# Side-chain preferences of a minibinder on a SiaC family protein

The surface the binder covers is largely helical, a patch of phenylalanine and leucine side chains interspersed with charged and polar groups. It belongs to the target, a SiaC family regulatory phosphoprotein domain-containing protein from unclassified Flavobacteriales. A 94-residue minibinder meets it with three strands and nearby loops.

Target sequence: MDKFEIKEDTNTPLVLINFKTGNIKLIGSSTHSKPEEFYPTILKMLKKYFEDPAKSTKVLIDLDYYNDTSFNYIFQLVELIVGLEKFNRTQLNLEWYCHPEDRGILDDIKMISYQLQYPIKVLTYELVG

Starting binder sequence: SEKIIAAIVVVMDFSKSNQEEVEEVISERANELLKKNGIEKKVDAEDLKPLVEKISSGEVVKLSLDVEGKILTIGTLLTLSGFVTINIELKEKN

Modelled complex:
């Protein structure tokens, strides 16, 4: 199997890890009351990717919402991915989409970029009207 | 860039009470990697104490060993969430 995928659901995001292309996606909302039942499986698949990563890794994060406990897991995932580039195992391009008016998520992205010393590329949705 | 023969990444929940466990996990995983690649030399957990004692956040701490004409590199990175990421690489010499 060349990819791992979890379909988007009401309280959990779509997750894609393409082991051949190095495309990794986290899309939707993360509001599950027990994120410890969701995120450890993703961590396991990321560990598998890290054993033989693609030479370039493209991560796309596009989250409408996340609760505090989900954020702890999301931060952990990002830390691990950034760490892989610090080991020189892959060339990382991490892009995070958010609405320009979502001050909470924008502040979180800035804090993560600062704490990890990695320039997360923030992509904002164009607002019409 | 050096040619990587094989690599393993391990993630563990790190605390100071678990340093011996980290040493043992690194030794076990490094030796599995070496054995899988036809290398008989083993890494003792005791030899990893200087590396594990220096685990630091924000910076990779490395130990490199010459193993039967190849280079085994062990790197550690402590995350702000309290996990240690351990990268074990077996590489060709240039």
């Amino acid at each position: 199997m060349d990819k791992f995928e979890i379909k988007e659901d009401t309280n959990t995001p779509l997750v894609l890890i393409n082991f051949k292309t190095g495309n990794i996606k986290l899309i939707g909302s993360s509001t599950h009351s027990k994120p410890e039942e969701f995120y450890p499986t993703i961590l396991k698949m990321l560990k598998k990717y890290f054993e033989d990563p693609a030479k370039s890794t493209k991560v796309l994060i596009d989250l409408d919402y996340y609760n505090d406990t989900s954020f702890n897991y999301i931060f952990q995932l990002v830390e691990l991915i950034v760490g892989l580039e610090k080991f020189n195992r892959t060339q990382l391009n991490l892009e995070w989409y958010c609405h320009p008016e979502d001050r909470g998520i924008l502040d979180d992205i800035k804090m993560i970029s600062y704490q990890l010393q990695y320039p997360i590329k923030v992509l904002t949705y164009e607002l019409v009207g | 860039s050096e040619k990587i023969i094989a690599a393993i990444v391990v993630v563990m929940d790190f605390s100071k009470s678990n340093q011996e466990e980290v040493e043992e996990v690194i030794s076990e995983r490094a030796n599995e990697l070496l054995k899988k690649n036809g290398i008989e030399k083993k890494v003792d957990a005791e030899d990893l104490k200087p590396l594990v004692e220096k685990i630091s956040s924000g910076e990779v701490v490395k130990l490199s060993l010459d193993v039967e004409g190849k280079i085994l590199t062990i790197g550690t990175l402590l995350t702000l969430s309290g996990f240690v990421t351990i990268n074990i690489e077996l590489k060709e010499k240039n």

The structures and effects on binding described here are computed estimates, presumably reasonable but never measured. Substitutions always refer to the binder, and each design is made from and compared with the template, the best design up to that point.

## The strands near target Phe50, Phe87 and Arg89

For binding to the target, Leu77→Asp/Asn87→Trp is predicted to be harmful. In the template, binder Leu77 rests on target Gly83 and Phe87, while binder Asn87 touches the same ring and hydrogen-bonds to target Arg89. The variant has no reliable placement. A carboxylate against a nonpolar surface is a plausible cause, but the bulky tryptophan could also be responsible.

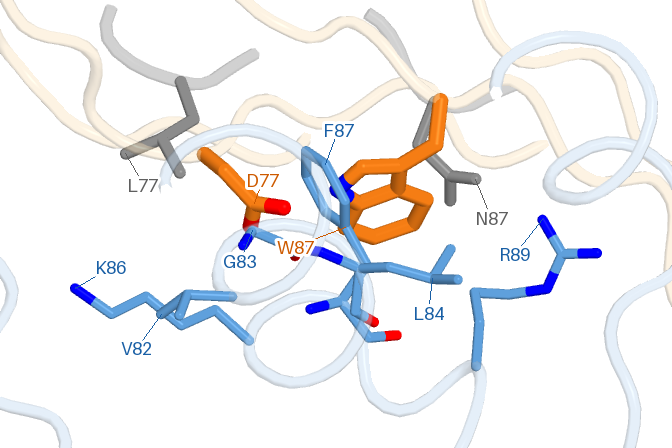
Leu77→Asp/Asn87→Trp is overlaid on the template's pose near target Gly83, Phe87 and Arg89, with old side chains gray, new ones orange and target residues blue. In every panel, a dashed line is a polar contact in that particular model; some don't hold up in repeat predictions, and the text doesn't count them.

Swap in Ala7→Tyr/Val9→Leu and the binder is expected to bind much as the template does. Binder Ala7 only grazes target Glu51 and Arg89, whereas tyrosine lies against target Pro53 and Arg89. Leucine keeps valine's contact with target Phe50. The added bulk brings no net gain, and the template stays.

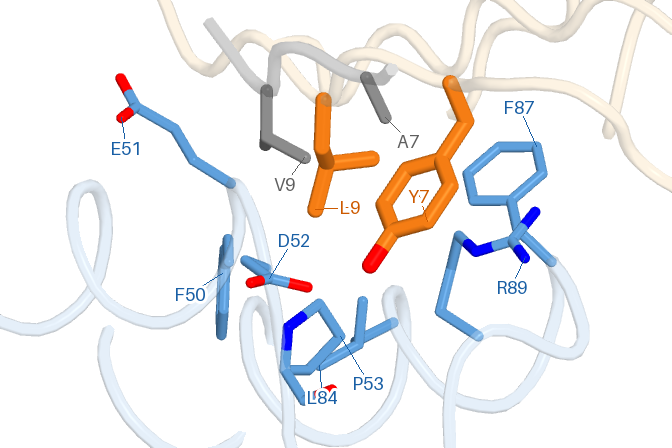
Ala7→Tyr/Val9→Leu is shown with target Phe50, Pro53 and Arg89.

The Ala7→Val variant is a weaker predicted binder than the template. Its position on the target becomes uncertain, which alanine's marginal contacts do not explain.

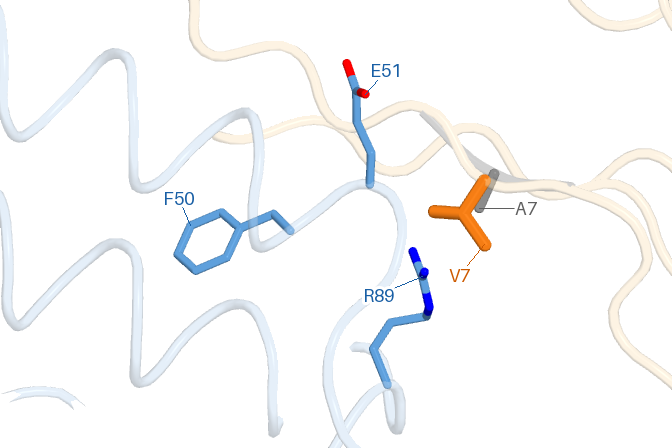
Ala7→Val is overlaid on the template's pose beside target Glu51 and Arg89.

Asn87→Leu/Glu89→Leu is detrimental to modelled binding. Binder Asn87 and Glu89 hold target Arg89 through a hydrogen bond and a salt bridge, respectively, and leucine can supply neither. Losing both may be why no dependable complex emerges, though their shares cannot be separated.

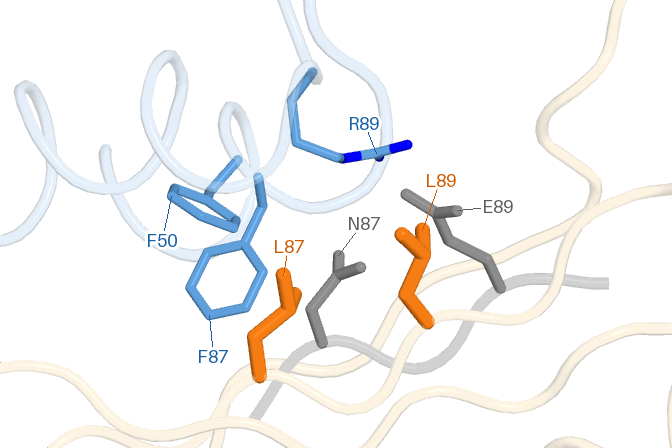
Asn87→Leu/Glu89→Leu is shown with target Phe87 and Arg89.

## The loops and the central helical face

Introduce Leu80→Pro and predicted binding strengthens. Binder Leu80 sits against target Phe75 and Gln115, with a backbone hydrogen bond to target Glu79. Proline, lacking an amide hydrogen, gives up that bond and contacts target Phe75 and Leu116, while binder Thr79 gains a hydrogen bond to Glu79. The ring probably holds the loop in a suitable shape. This design becomes the template.

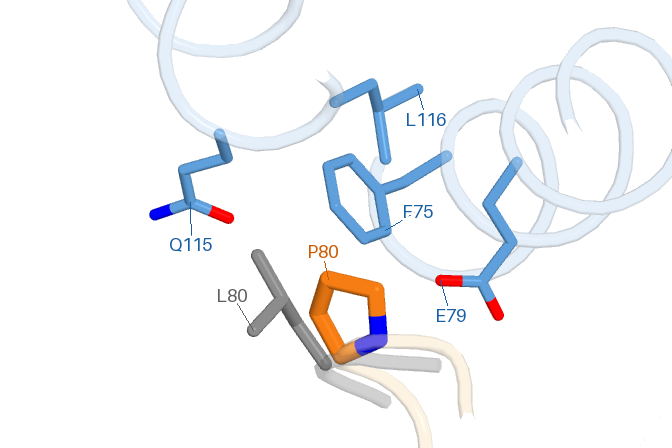
Leu80→Pro is shown among target Phe75, Glu79, Gln115 and Leu116.

The Val60→Ala/Ser81→Ala variant is computed to bind far more weakly, and it cannot be placed with assurance. Binder Val60 touches target Phe87, and binder Ser81 hydrogen-bonds to target Glu79 through both backbone and side chain. The alanines shorten one nonpolar group and remove a hydroxyl, and either loss could matter.

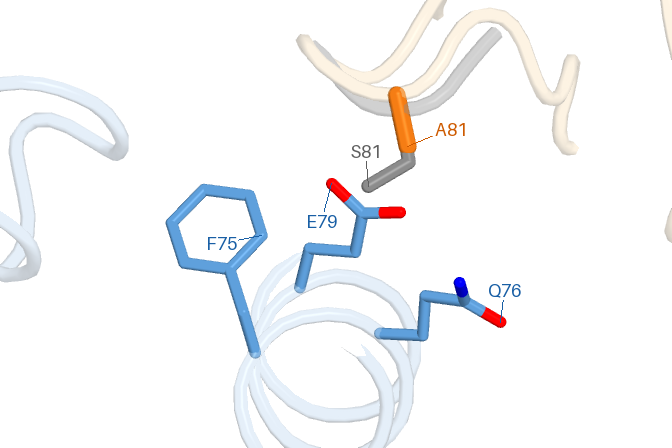
Ser81→Ala is overlaid on the template's pose near target Phe75, Gln76 and Glu79.

For predicted binding, Thr85→Glu is very damaging. Binder Thr85 lies against target Phe87, and with glutamate the binding mode is no longer well defined. The likely reason is the cost of stripping water from a charge among nonpolar side chains.

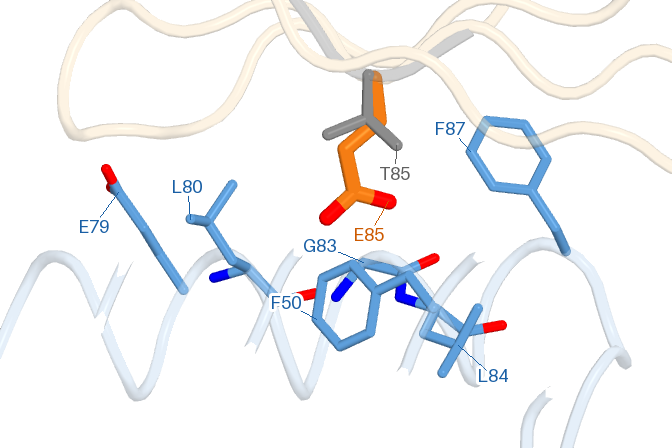
Thr85→Glu is overlaid on the template's pose among target Phe50, Leu80 and Phe87.

With Val9→Lys/Pro80→Gly, the binder is expected to end up much weaker. Binder Val9 covers target Phe50, and binder Pro80 meets target Phe75 and Leu116. The variant finds no convincing fit, perhaps because lysine brings charge to an aromatic contact, or because glycine loosens the loop.

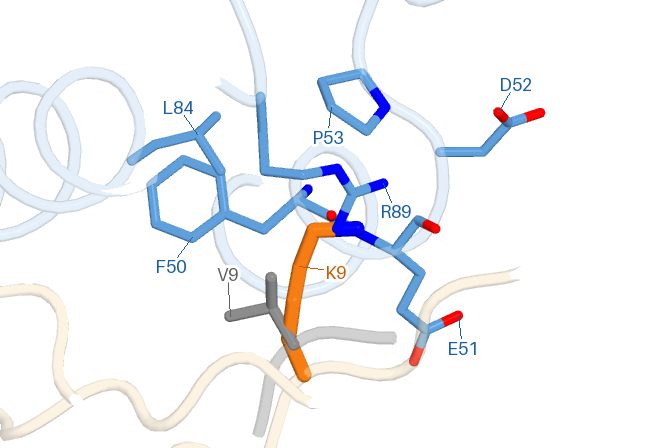
Val9→Lys is overlaid on the template's pose beside target Phe50 and Glu51.

The Val11→Leu/Leu77→Arg variant falls far below the template in modelled binding, with no trustworthy orientation. Binder Val11 nestles against target Lys47 and Leu80, and binder Leu77 now lies on target Lys86 and Phe87. Arginine would put a positive charge beside that lysine, although the reshaped side chain at binder position 11 may contribute.

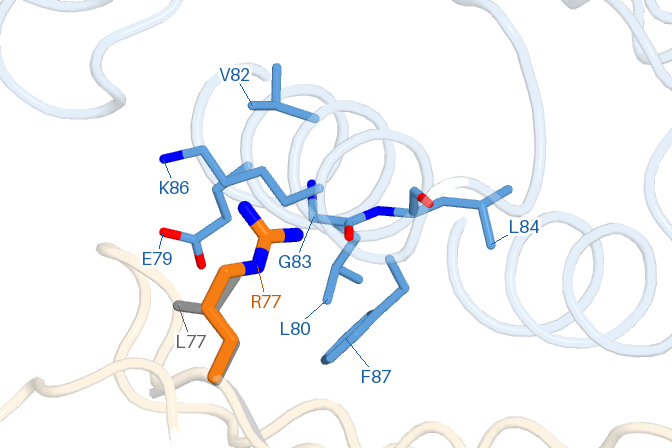
Leu77→Arg is overlaid on the template's pose near target Gly83, Lys86 and Phe87.

Pro80→Arg is predicted to be severely harmful to binding. The compact ring against target Phe75 and Leu116 gives way to a long, charged chain, and the complex becomes uncertain. Since leucine is workable here and proline better, the site appears to favor nonpolar packing.

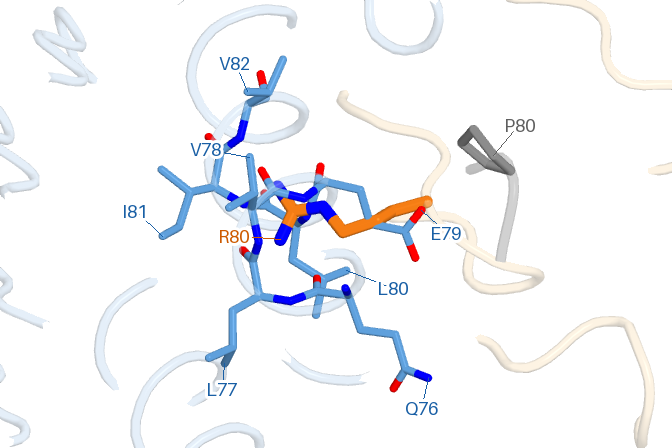
Pro80→Arg is overlaid on the template's pose near target Gln76 and Glu79.

Make the substitutions Leu77→Tyr/Phe83→Glu and computed binding drops steeply. In the template, binder Leu77 contacts target Lys86 and Phe87, and binder Phe83 rests on target Gln76 and Leu80; the variant has no secure placement. Exchanging a phenyl ring for a carboxylate near target Glu79 could be costly, but tyrosine's effect is not isolated.

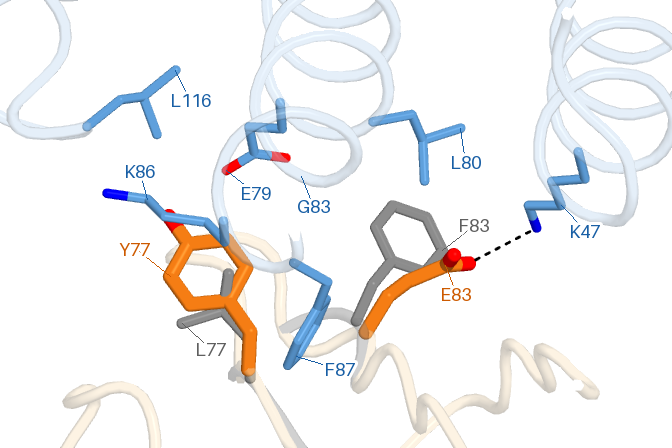
Leu77→Tyr/Phe83→Glu is shown with target Glu79, Leu80, Lys86 and Phe87.

## The margins of the patch and the flanking loops

The Glu89→Gln variant is a much weaker predicted binder, without a settled position on the target. Binder Glu89 only brushes target Phe87 and Arg89 in this template, so direct contacts hardly explain the size of the loss. Longer-range attraction to the arginine may be involved, since glutamine keeps the shape but not the charge.

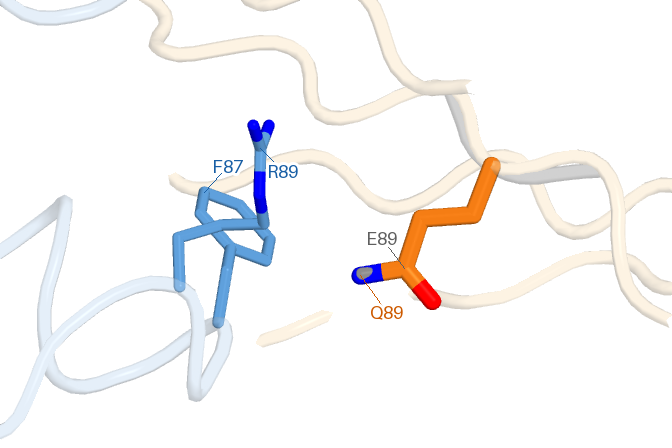
Glu89→Gln is overlaid on the template's pose beside target Phe87 and Arg89.

For binding, Ala7→Arg is computed to be highly unfavorable. Alanine's light touch on target Glu51 and Arg89 gives way to a doubtful complex. Repulsion from that arginine is conceivable, but would not explain the earlier loss with valine. Nor does size alone, since tyrosine is accommodated alongside Val9→Leu.

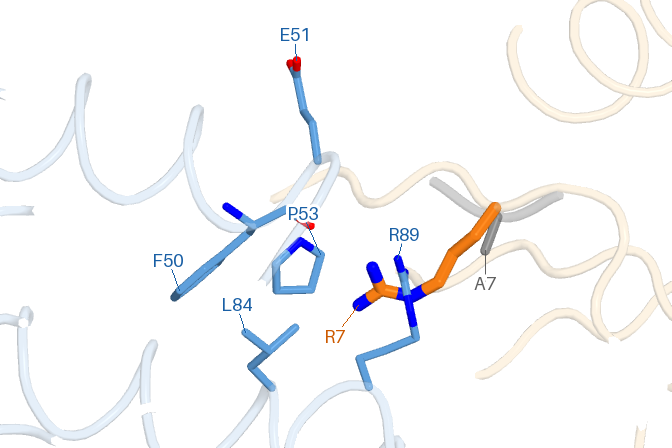
Ala7→Arg is overlaid on the template's pose near target Glu51 and Arg89.

Swap in Val11→Leu alone and expected binding weakens. Valine fits against target Lys47 and Leu80, whereas the longer leucine yields no reliable arrangement, suggesting a constraint on shape. The decline is smaller than with Val11→Leu/Leu77→Arg, which implies that the arginine adds a penalty of its own.

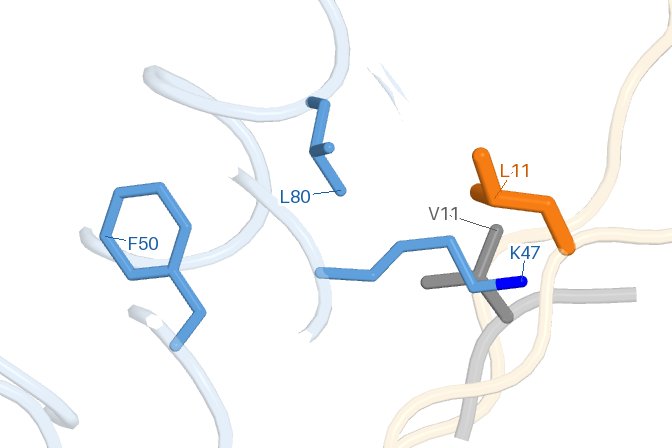
Val11→Leu is shown with target Lys47, Phe50 and Leu80.

The Val11→Ile/Ser81→Ile variant is modelled as far weaker than the template, and its docking is unresolved. It enlarges the side chain facing target Lys47 and Leu80 and removes the hydroxyl bonded to target Glu79. Both designs lacking binder Ser81 fare very poorly, consistent with a role for that bond, but each carries a second substitution.

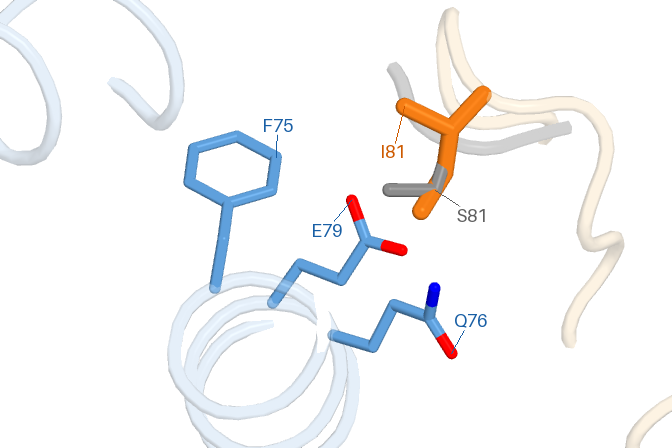
Ser81→Ile is overlaid on the template's pose near target Phe75, Gln76 and Glu79.

## The surroundings of target Phe87 and Lys47

For predicted binding, Val60→Ile is beneficial. Isoleucine keeps valine's contact with target Phe87, and its extra carbon may improve the fit. Elsewhere, binder Val9 reaches target Arg89 and binder Val11 reaches target Phe50, suggesting a small shift across the interface. Ile60 joins Pro80 in the template.

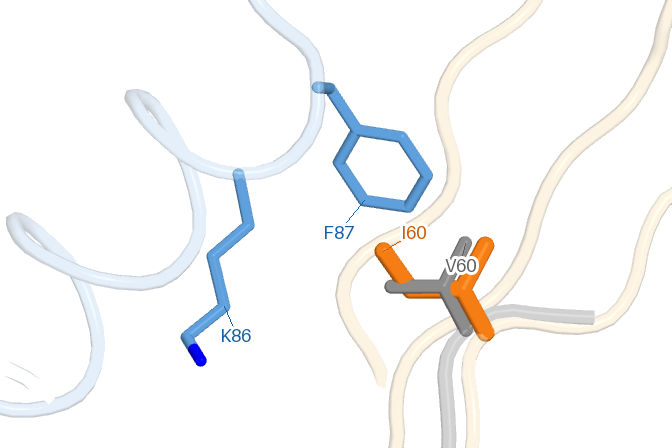
Val60→Ile is shown with target Lys86 and Phe87.

Add Val10→Glu/Asn87→Val and the binder is expected to become much stronger. Binder Val10 has no persistent target contact, but glutamate forms a salt bridge with target Lys47. Valine at binder position 87 keeps asparagine's contact with target Phe87 while leaving target Arg89, so that hydrogen bond appears dispensable here.

The first strand also resettles. Binder Val9 trades target Arg89 for Lys47 and Glu51, gaining a backbone hydrogen bond to the latter, and binder Val11 lets go of target Phe50 and Leu80. Neither substitution can be credited alone, and both are carried forward.

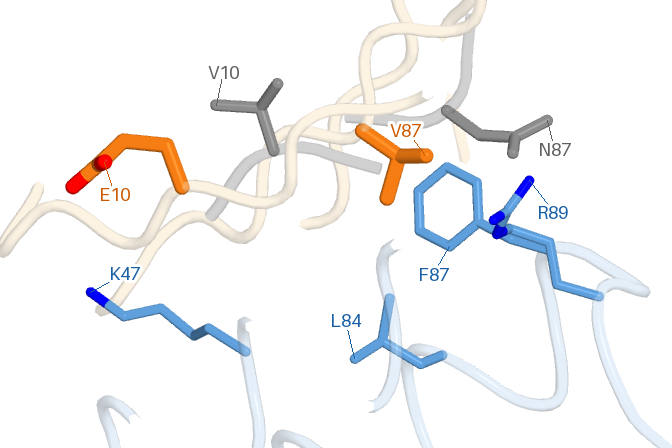
Val10→Glu/Asn87→Val is shown with target Lys47, Phe87 and Arg89.

The Leu77→Trp/Thr85→Leu variant is a stronger predicted binder than the template. Tryptophan retains leucine's contacts with target Gly83 and Phe87 and extends to Lys86 and Leu116, plausibly because glycine leaves room for a broad ring. Binder Thr85, by now resting on target Leu84, becomes a leucine touching target Phe50, Leu80 and Phe87. Binder Val87 also gains target Phe50, while binder Val9 leaves target Leu84. Fuller coverage of the nonpolar patch probably explains the joint gain, and both substitutions are kept.

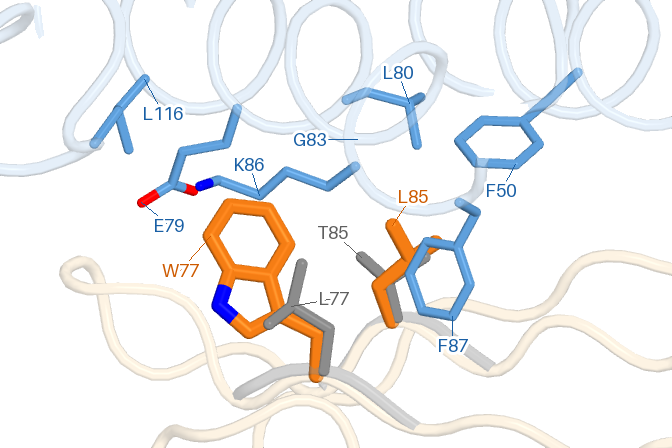
Leu77→Trp/Thr85→Leu is shown among target Phe50, Leu80, Gly83, Lys86, Phe87 and Leu116.

## What the target asks of a binder

The best design overall carries Val10→Glu/Val60→Ile/Leu77→Trp/Pro80 in place of Leu80, together with Thr85→Leu/Asn87→Val. It is predicted to bind far better than the starting design, through a confidently modelled interface.

Final binder sequence: SEKIIAAIVEVMDFSKSNQEEVEEVISERANELLKKNGIEKKVDAEDLKPLVEKISSGEIVKLSLDVEGKILTIGTWLTPSGFVLIVIELKEKN

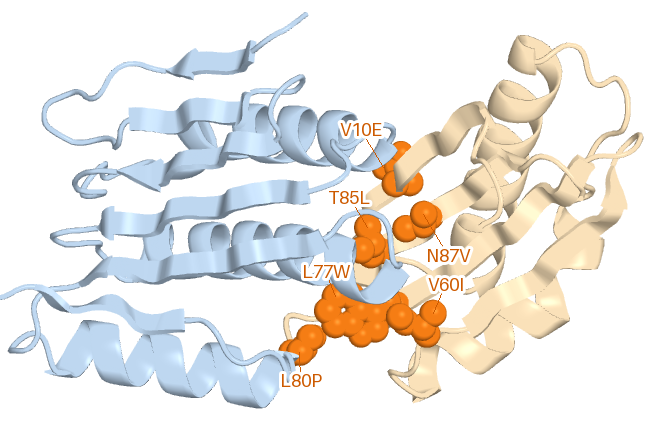
The final complex is shown with the target pale blue, the binder pale orange and side chains that differ from the start as orange spheres.

The predictions favor nonpolar cover for target Phe50 and Phe87, supplied by binder Val9, Ile60, Trp77, Leu85 and Val87, the last three introduced only in paired substitutions. They favor proline at binder position 80, against target Phe75 and Leu116, and valine over leucine at position 11. Binder Phe83 rests on target Gln76.

Around this core, the favored design pairs polar groups with specific partners: binder Thr79 and Ser81 with target Glu79, binder Glu10 with target Lys47, and binder Glu89 with target Arg89.

The predictions disfavor glutamate at binder position 85, arginine at 7, 77 or 80, valine at 7, and glutamine at 89. Evidence against charge at binder positions 9 and 83, or against losing the Ser81 hydroxyl, is less direct because it comes from combined substitutions. Overall, they favor close-fitting hydrophobic side chains on the aromatic patch and acidic ones facing target Lys47 and Arg89 at its rim.